Editing a nanobody against replication restart protein PriB

The target, PriB: MTNRLVLSGTVCRAPLRKVSPSGIPHCQFVLEHRSVQEEAGFHRQAWCQMPVIVSGHENQAITHSITVGSRITVQGFISCHKAKNGLSKMVLHAEQIELIDSGD

The starting nanobody, numbered sequentially along its chain: DVQLVESGGGLVQPGGSLRLSCAASGFTSSTYTMGWFRQAPGKEREFIGAIDLRDGSAYYAVSEKGRFTISRDNSKNTLYLQMNSLRPEDTAVYYCAAGRSLLRSRRAEFWSYWGQGTLVTVSS

A model of the two together, with the target as the first chain:
Amino acid sequence: MTNRLVLSGTVCRAPLRKVSPSGIPHCQFVLEHRSVQEEAGFHRQAWCQMPVIVSGHENQAITHSITVGSRITVQGFISCHKAKNGLSKMVLHAEQIELIDSGD
Amino acid sequence: DVQLVESGGGLVQPGGSLRLSCAASGFTSSTYTMGWFRQAPGKEREFIGAIDLRDGSAYYAVSEKGRFTISRDNSKNTLYLQMNSLRPEDTAVYYCAAGRSLLRSRRAEFWSYWGQGTLVTVSS
């Protein structure tokens, strides 16, 4: 069953690193997306702050290259998680991250 | 432009060995991995293994049982696939690929550049 989200944006919150009770390392940051989309013949502003998680030992070293201000495209699957306060929180589980061309 | 050219395919008997090569050119600072996939008739492309160009380390399909080894010649920008103990089930077109993802990936859809492939036939 398909579960794929592709989102481009700027990292707006510094990565936080944790190790789960199972010993799996995780790196979480927030991707801020801003764009103009066409919908039903109109231009609409789209904005979100998406929590992104990168999991697993093999990917942790590379996440040190991701900092506030990094412009990236993330692809992966989404899942909701219950926080300790009982509210649901959507997280993008990264499977692919590409740097956006920085020819500025 | 990134260009990938595979060579070394052919007919080999079961139990035999074969070494495939991939000559690469045109990499950018955003090219982070090189790898091998294969596609048997009527099947999806299957990941074999890859090298992370940032540190030179290799990683393989979870199902890989140690018959295949990936290596790279940095001086010639060439990726190799050493295949041993070949079986008829290894008959496929073998593709060299390169990826732009910072993360290691084993899924063909996350790889950006592809060679034309080289046919390996394992038959007696």

All structures and outcomes here come from computation, not from measurement.

What happens when the binder's CDR3 takes the edit Arg107 to Ser? The variant scores below the starting design, which remains the baseline. Arg107 forms a salt bridge with PriB's Glu95, although it also lies near the like-charged target residue Arg4. Serine makes no lasting contact, and elsewhere binder Leu102 loses its packing against target Ile66 and binder Phe110 its backbone hydrogen bond to target Gln96. The salt bridge appears to be worth more than the repulsion costs.

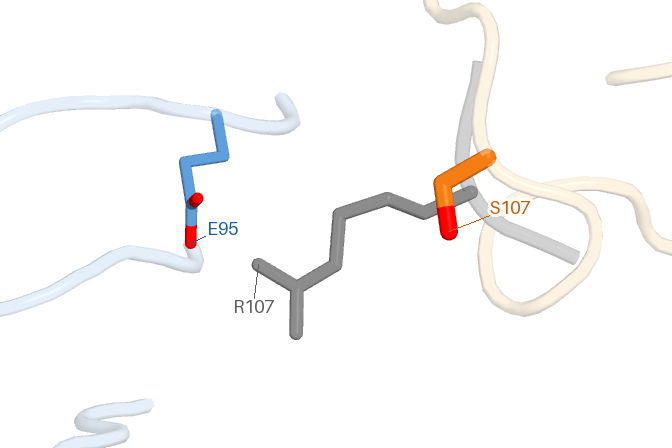
Arg107 to Ser near target Glu95, with the old side chain in gray, the new one in orange and target residues in blue. The close-ups each come from a single predicted structure, whose polar contacts are dashed; the text counts only contacts that most of the models share.

How does the binder fare with two CDR3 edits, Leu103 to Tyr and Arg104 to Tyr? The pair is predicted to be strongly deleterious. In the baseline, Leu103 nestles among PriB's Val54, Asn59 and the strand from Ala94 to Ile97, while Arg104 rests against target Glu58 and hydrogen bonds to Asn59 through its backbone. The variant cannot be placed reliably on the target. Bulky rings may fit poorly here, but this variant cannot separate the two effects.

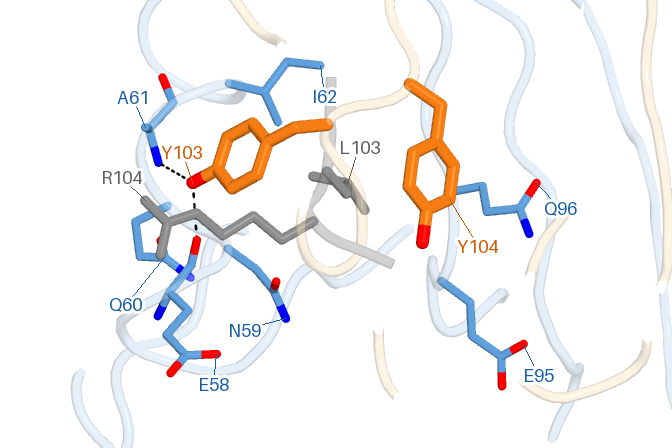
Leu103 to Tyr and Arg104 to Tyr, with target residues including Glu58, Asn59, Ile62 and Gln96.

What does Leu102 to Met do in the binder's CDR3? It is predicted to be neutral, and the baseline keeps leucine. Both residues make a main-chain hydrogen bond with the backbone of PriB's Ile97. Leucine lies against target Ile66, Ile97 and Leu99, whereas methionine meets Ile62 and Leu99. The flexible side chain seems to trade one set of hydrophobic contacts for another of similar value.

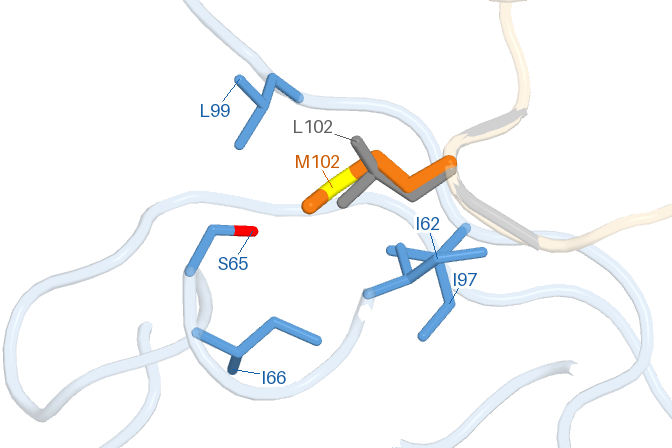
Leu102 to Met among target Ile62, Ser65, Ile66, Ile97 and Leu99.

What follows from combining the binder edits Leu103 to Asn and Phe110 to Gly? This variant scores far below the baseline, and its position on PriB is uncertain. Asparagine puts a polar amide where leucine was closely surrounded, and glycine removes the ring of a CDR3 residue that lay against target Gln75, Glu95 and Gln96. Either loss of nonpolar surface could matter, as could the added flexibility of glycine.

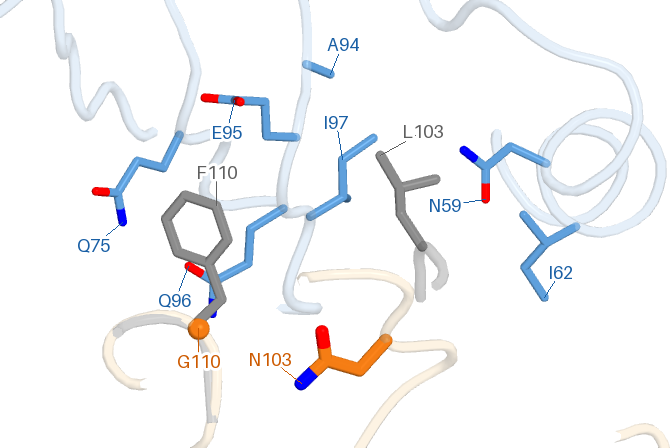
Leu103 to Asn and Phe110 to Gly, overlaid on the earlier design's pose, with target residues including Asn59, Gln75, Glu95 and Gln96.

How does Tyr32 to His, in the binder's CDR1, compare? It scores about level with the baseline and is not kept. Tyrosine only grazes PriB's Leu99, and histidine has no persistent partner, so there is probably little to lose at this position in this design.

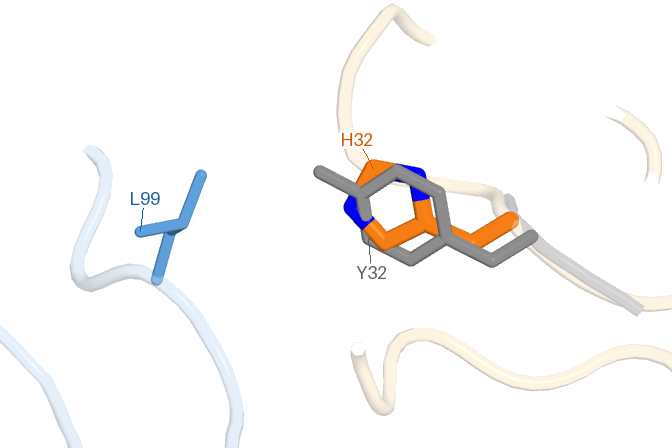
Tyr32 to His beside target Leu99.

What is the effect of the single binder edit Leu103 to Phe? It is predicted to be strongly deleterious. Leucine's place between PriB's Val54, Asn59 and the Ala94 to Ile97 strand gives way to a complex too uncertain to interpret. Since phenylalanine is also hydrophobic, the result suggests that size and shape matter at this site.

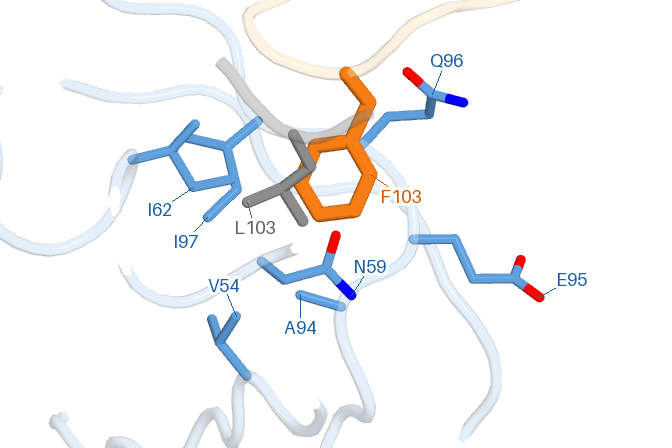
Leu103 to Phe with target Val54, Asn59, Ile62 and Ala94 through Ile97.

What about the binder edit Arg104 to Gln? The variant scores far below the baseline. Arginine lies against Glu58 in a PriB helix, while with glutamine no dependable binding arrangement emerges. Glutamine could in principle keep the backbone hydrogen bond to target Asn59, so the likelier loss is arginine's length or its positive charge beside an acidic residue.

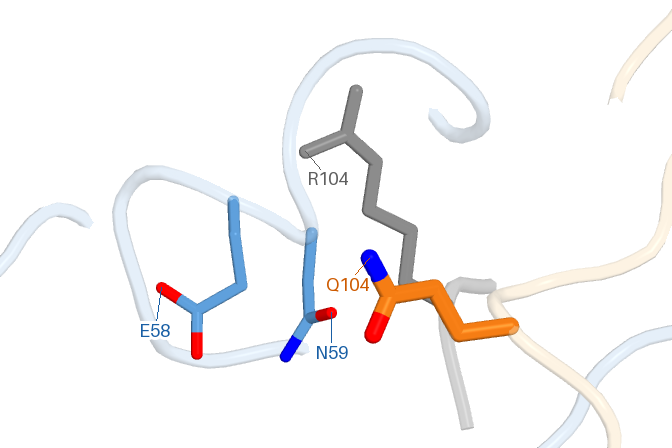
Arg104 to Gln near target Glu58 and Asn59.

Where does Phe110 to His leave the binder? The edit is predicted to be beneficial, and this variant becomes the baseline. Histidine gives up contact with PriB's Gln75 but keeps the packing against Glu95 and Gln96 and the backbone hydrogen bond to Gln96. Elsewhere, binder Arg104 gains a salt bridge with target Glu58, while binder Arg54 eases away from target Ile62 and binder Leu102 loses packing against target Ile66 and Ile97. A smaller, polar ring may suit this polar patch, though the new salt bridge could also contribute.

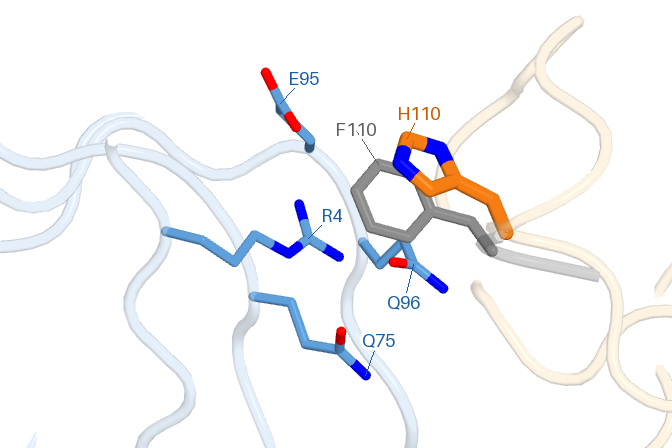
Phe110 to His with target Arg4, Gln75, Glu95 and Gln96.

What comes of Arg54 to Asn in the binder's CDR2? It scores far below the new baseline. Arg54 only brushes PriB's Ile62 and Ser65, yet the asparagine variant has no trustworthy placement on the target. Such light contacts do not explain so large a drop.

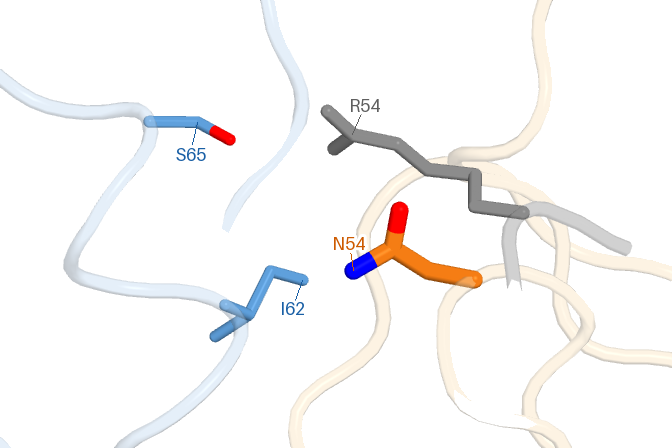
Arg54 to Asn near target Ile62 and Ser65.

How does the binder respond to Leu102 to Ile? The variant scores above the baseline and replaces it, carrying His110 along. Leucine at this stage touches PriB's Ile62 and Leu99. Isoleucine keeps both, adds packing against Ile66 and Ile97, and preserves the backbone hydrogen bond with Ile97. Binder Tyr32 also settles against target Leu99. Isoleucine branches close to the backbone and favors extended conformations, which may help it pair with the target strand while filling the hydrophobic patch.

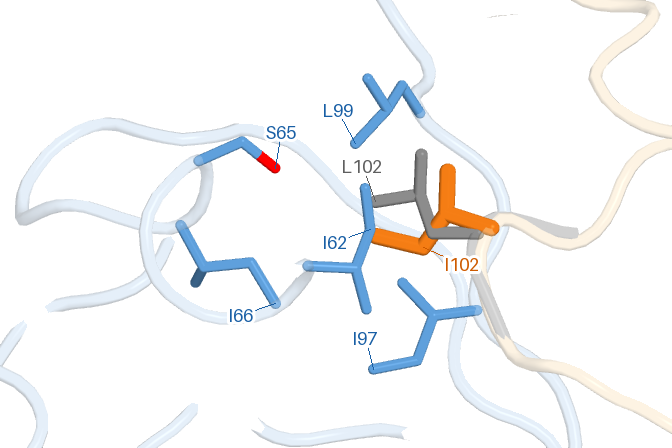
Leu102 to Ile among target Ile62, Ser65, Ile66, Ile97 and Leu99.

What does Arg100 to Ser do in the binder's CDR3? It is predicted to be strongly deleterious. Arginine lies along PriB's Glu98 and forms a salt bridge with it. Serine is short and uncharged, and losing that pairing plausibly explains why the variant cannot be positioned with confidence.

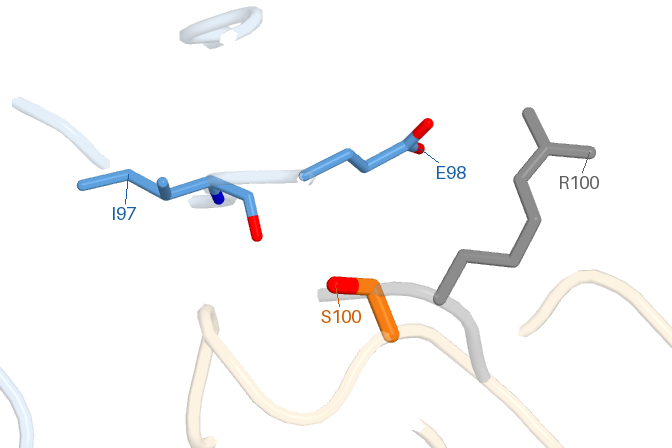
Arg100 to Ser, overlaid on the earlier design's pose, with target Ile97 and Glu98.

And the binder edit His110 to Arg? This variant scores below the baseline, so histidine stays. Arginine retains the contacts with PriB's Glu95 and Gln96 and adds a salt bridge to Glu95, while binder Ser29 gains a hydrogen bond to target Asp101. However, binder Arg107 loses its own bridge to Glu95, and the new charge sits near target Arg4. The edit seems merely to relocate a salt bridge while adding repulsion.

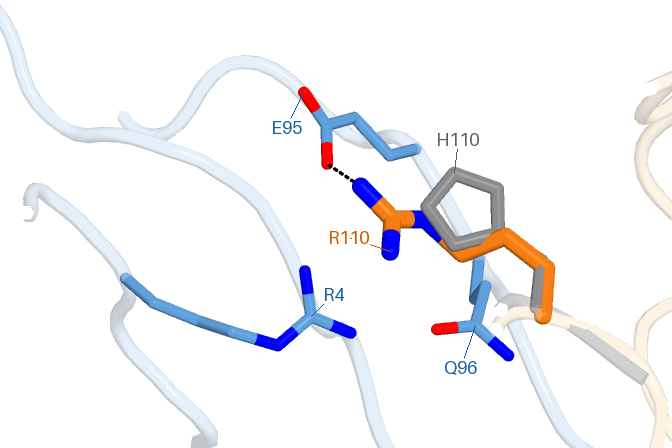
His110 to Arg with target Arg4, Glu95 and Gln96.

What happens with Thr33 to Ser in the binder's CDR1 together with Ser112 to Ala in its CDR3? The pair is predicted to be beneficial, and both edits join the baseline. Neither position holds a steady contact with PriB before or after, so the contacts offer no explanation. An indirect effect on loop shape is possible, and neither edit can be credited alone.

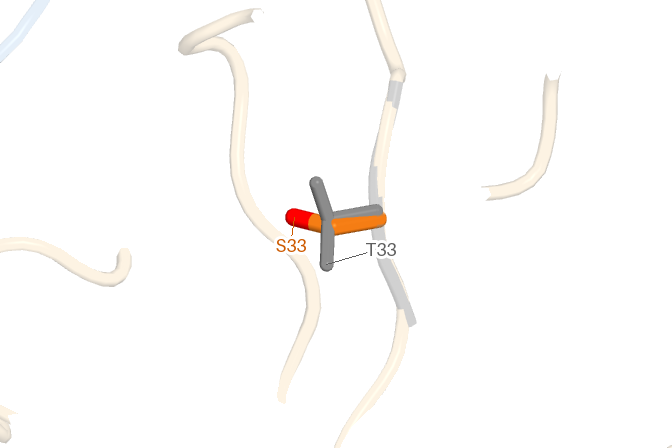
Thr33 to Ser, with no target residue near enough to be drawn.

How does Asp52 to Phe fare in the binder's CDR2? It scores below the baseline. Aspartate lightly touches PriB's Ile62, and phenylalanine finds no stable contact despite that hydrophobic neighbor. The cost may lie in an exposed ring or an altered loop, but the contacts do not settle it.

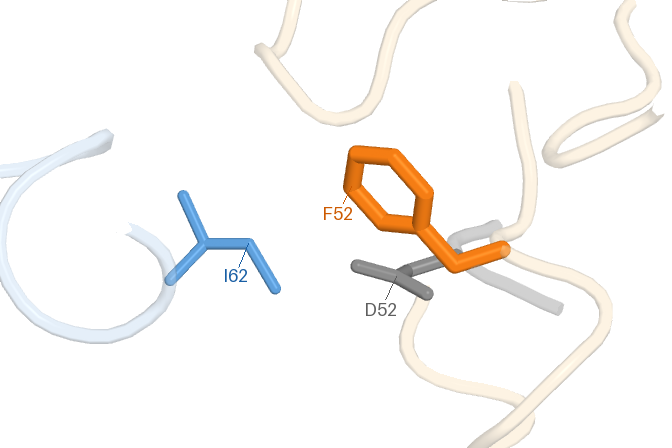
Asp52 to Phe near target Ile62.

What if the binder's original residue is restored by His110 to Phe? The reversal is predicted to be deleterious. In the current baseline, histidine makes a hydrogen bond to PriB's Glu95. Phenylalanine regains contact with target Gln75 but lacks that bond, and binder Tyr32 loses its packing against target Leu99. This supports the inference that a ring able to hydrogen bond suits the site.

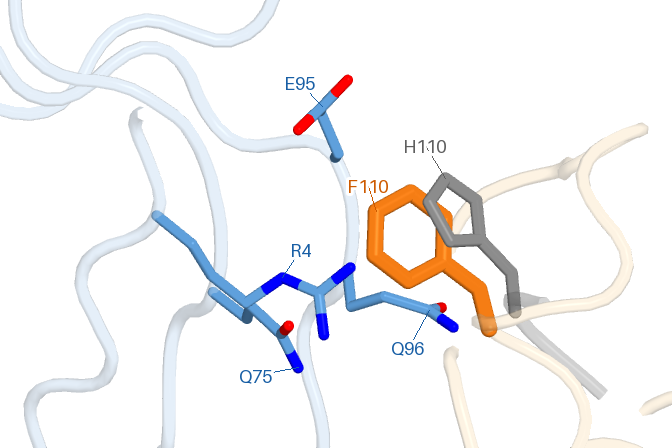
His110 to Phe with target Arg4, Gln75, Glu95 and Gln96.

What is the result of pairing the binder edits Tyr32 to His and Arg100 to Lys? The variant scores far below the baseline and has no reliable placement. The original residues rest against PriB's Leu99 and Glu98, respectively. Lysine keeps the positive charge but may lack the reach and hydrogen-bonding geometry that arginine offers Glu98. It cannot take all the blame, however, because Tyr32 to His was neutral only in a design where the tyrosine scarcely met Leu99.

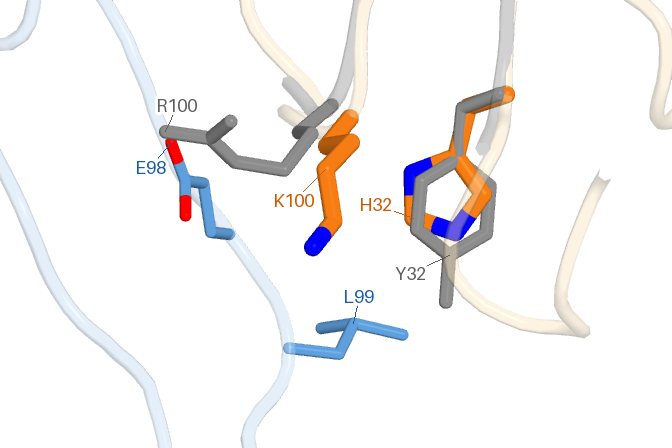
Arg100 to Lys and Tyr32 to His, overlaid on the earlier design's pose, with target Glu98 and Leu99.

How do Arg100 to Leu and Ser101 to Gly act together in the binder's CDR3? They are predicted to be strongly deleterious. In the baseline, Arg100 pairs with PriB's Glu98, while Ser101 lies against target Gln96 and hydrogen bonds to the backbone of Ile97. The variant sits differently, with both new residues only skimming target Glu58 and Ile62, and glycine also Asn59. Removing two neighboring polar anchors probably releases the loop from its place on the strand, though their separate shares are unknown.

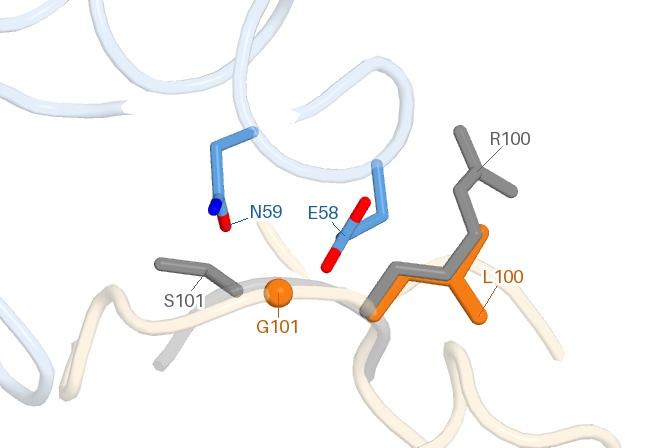
Ser101 to Gly and Arg100 to Leu, with the old binder overlaid on the new pose near target Glu58 and Asn59.

What does the binder edit Leu103 to Phe do on the current baseline? Once again it scores far below, and leucine stays. This time phenylalanine keeps all of leucine's partners on PriB and adds Ile62, but binder Tyr32 loses its packing against target Leu99 and binder His110 its hydrogen bond to target Glu95. The larger ring may be accommodated only by shifting the rest of the interface, so an added contact need not mean a better fit.

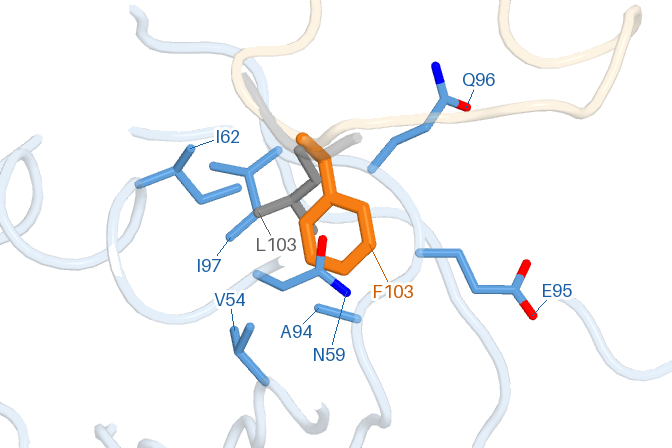
Leu103 to Phe among target Val54, Asn59, Ile62 and Ala94 through Ile97.

The best design overall carries Thr33 to Ser, Leu102 to Ile, Phe110 to His and Ser112 to Ala. It scores far above the starting nanobody, and its interface is predicted with moderate confidence.

Its sequence: DVQLVESGGGLVQPGGSLRLSCAASGFTSSTYSMGWFRQAPGKEREFIGAIDLRDGSAYYAVSEKGRFTISRDNSKNTLYLQMNSLRPEDTAVYYCAAGRSILRSRRAEHWAYWGQGTLVTVSS

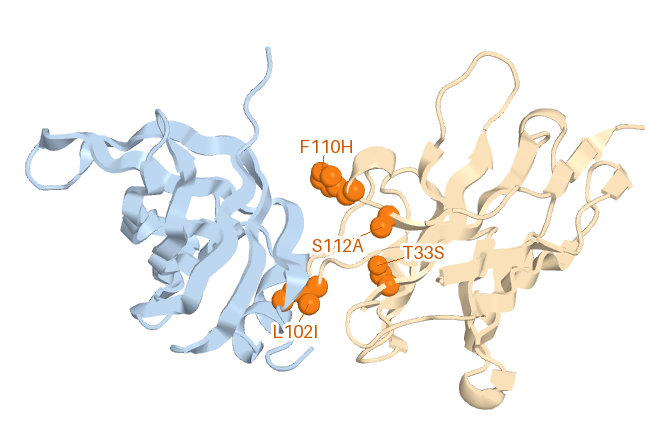
The whole final complex, with PriB in pale blue, the binder in pale orange and side chains that differ from the start as orange spheres.

Against PriB, the predictions favor a binder whose CDR3 runs along the target strand from Ala94 to Leu99, with binder Ser101 and Ile102 hydrogen bonding to the backbone of target Ile97. At the center they favor aliphatic side chains: isoleucine at binder position 102 for the patch of target Ile62, Ile66, Ile97 and Leu99, and leucine at 103. Around these, binder arginines meet the target's glutamates, Arg100 with Glu98, Arg104 and Arg106 with Glu58, and Arg107 with Glu95, although Arg106 was never edited. Histidine is preferred at binder position 110, beside target Glu95 and Gln96, and binder Tyr32 adds packing against target Leu99.

The predictions disfavor an aromatic ring at binder position 103, replacing the arginines at 100, 104 or 107, and placing another arginine at 110 near PriB's Arg4. They also favor keeping the binder's Asp52 and Arg54 and adopting Ser33 and Ala112 together, for reasons the contacts do not reveal.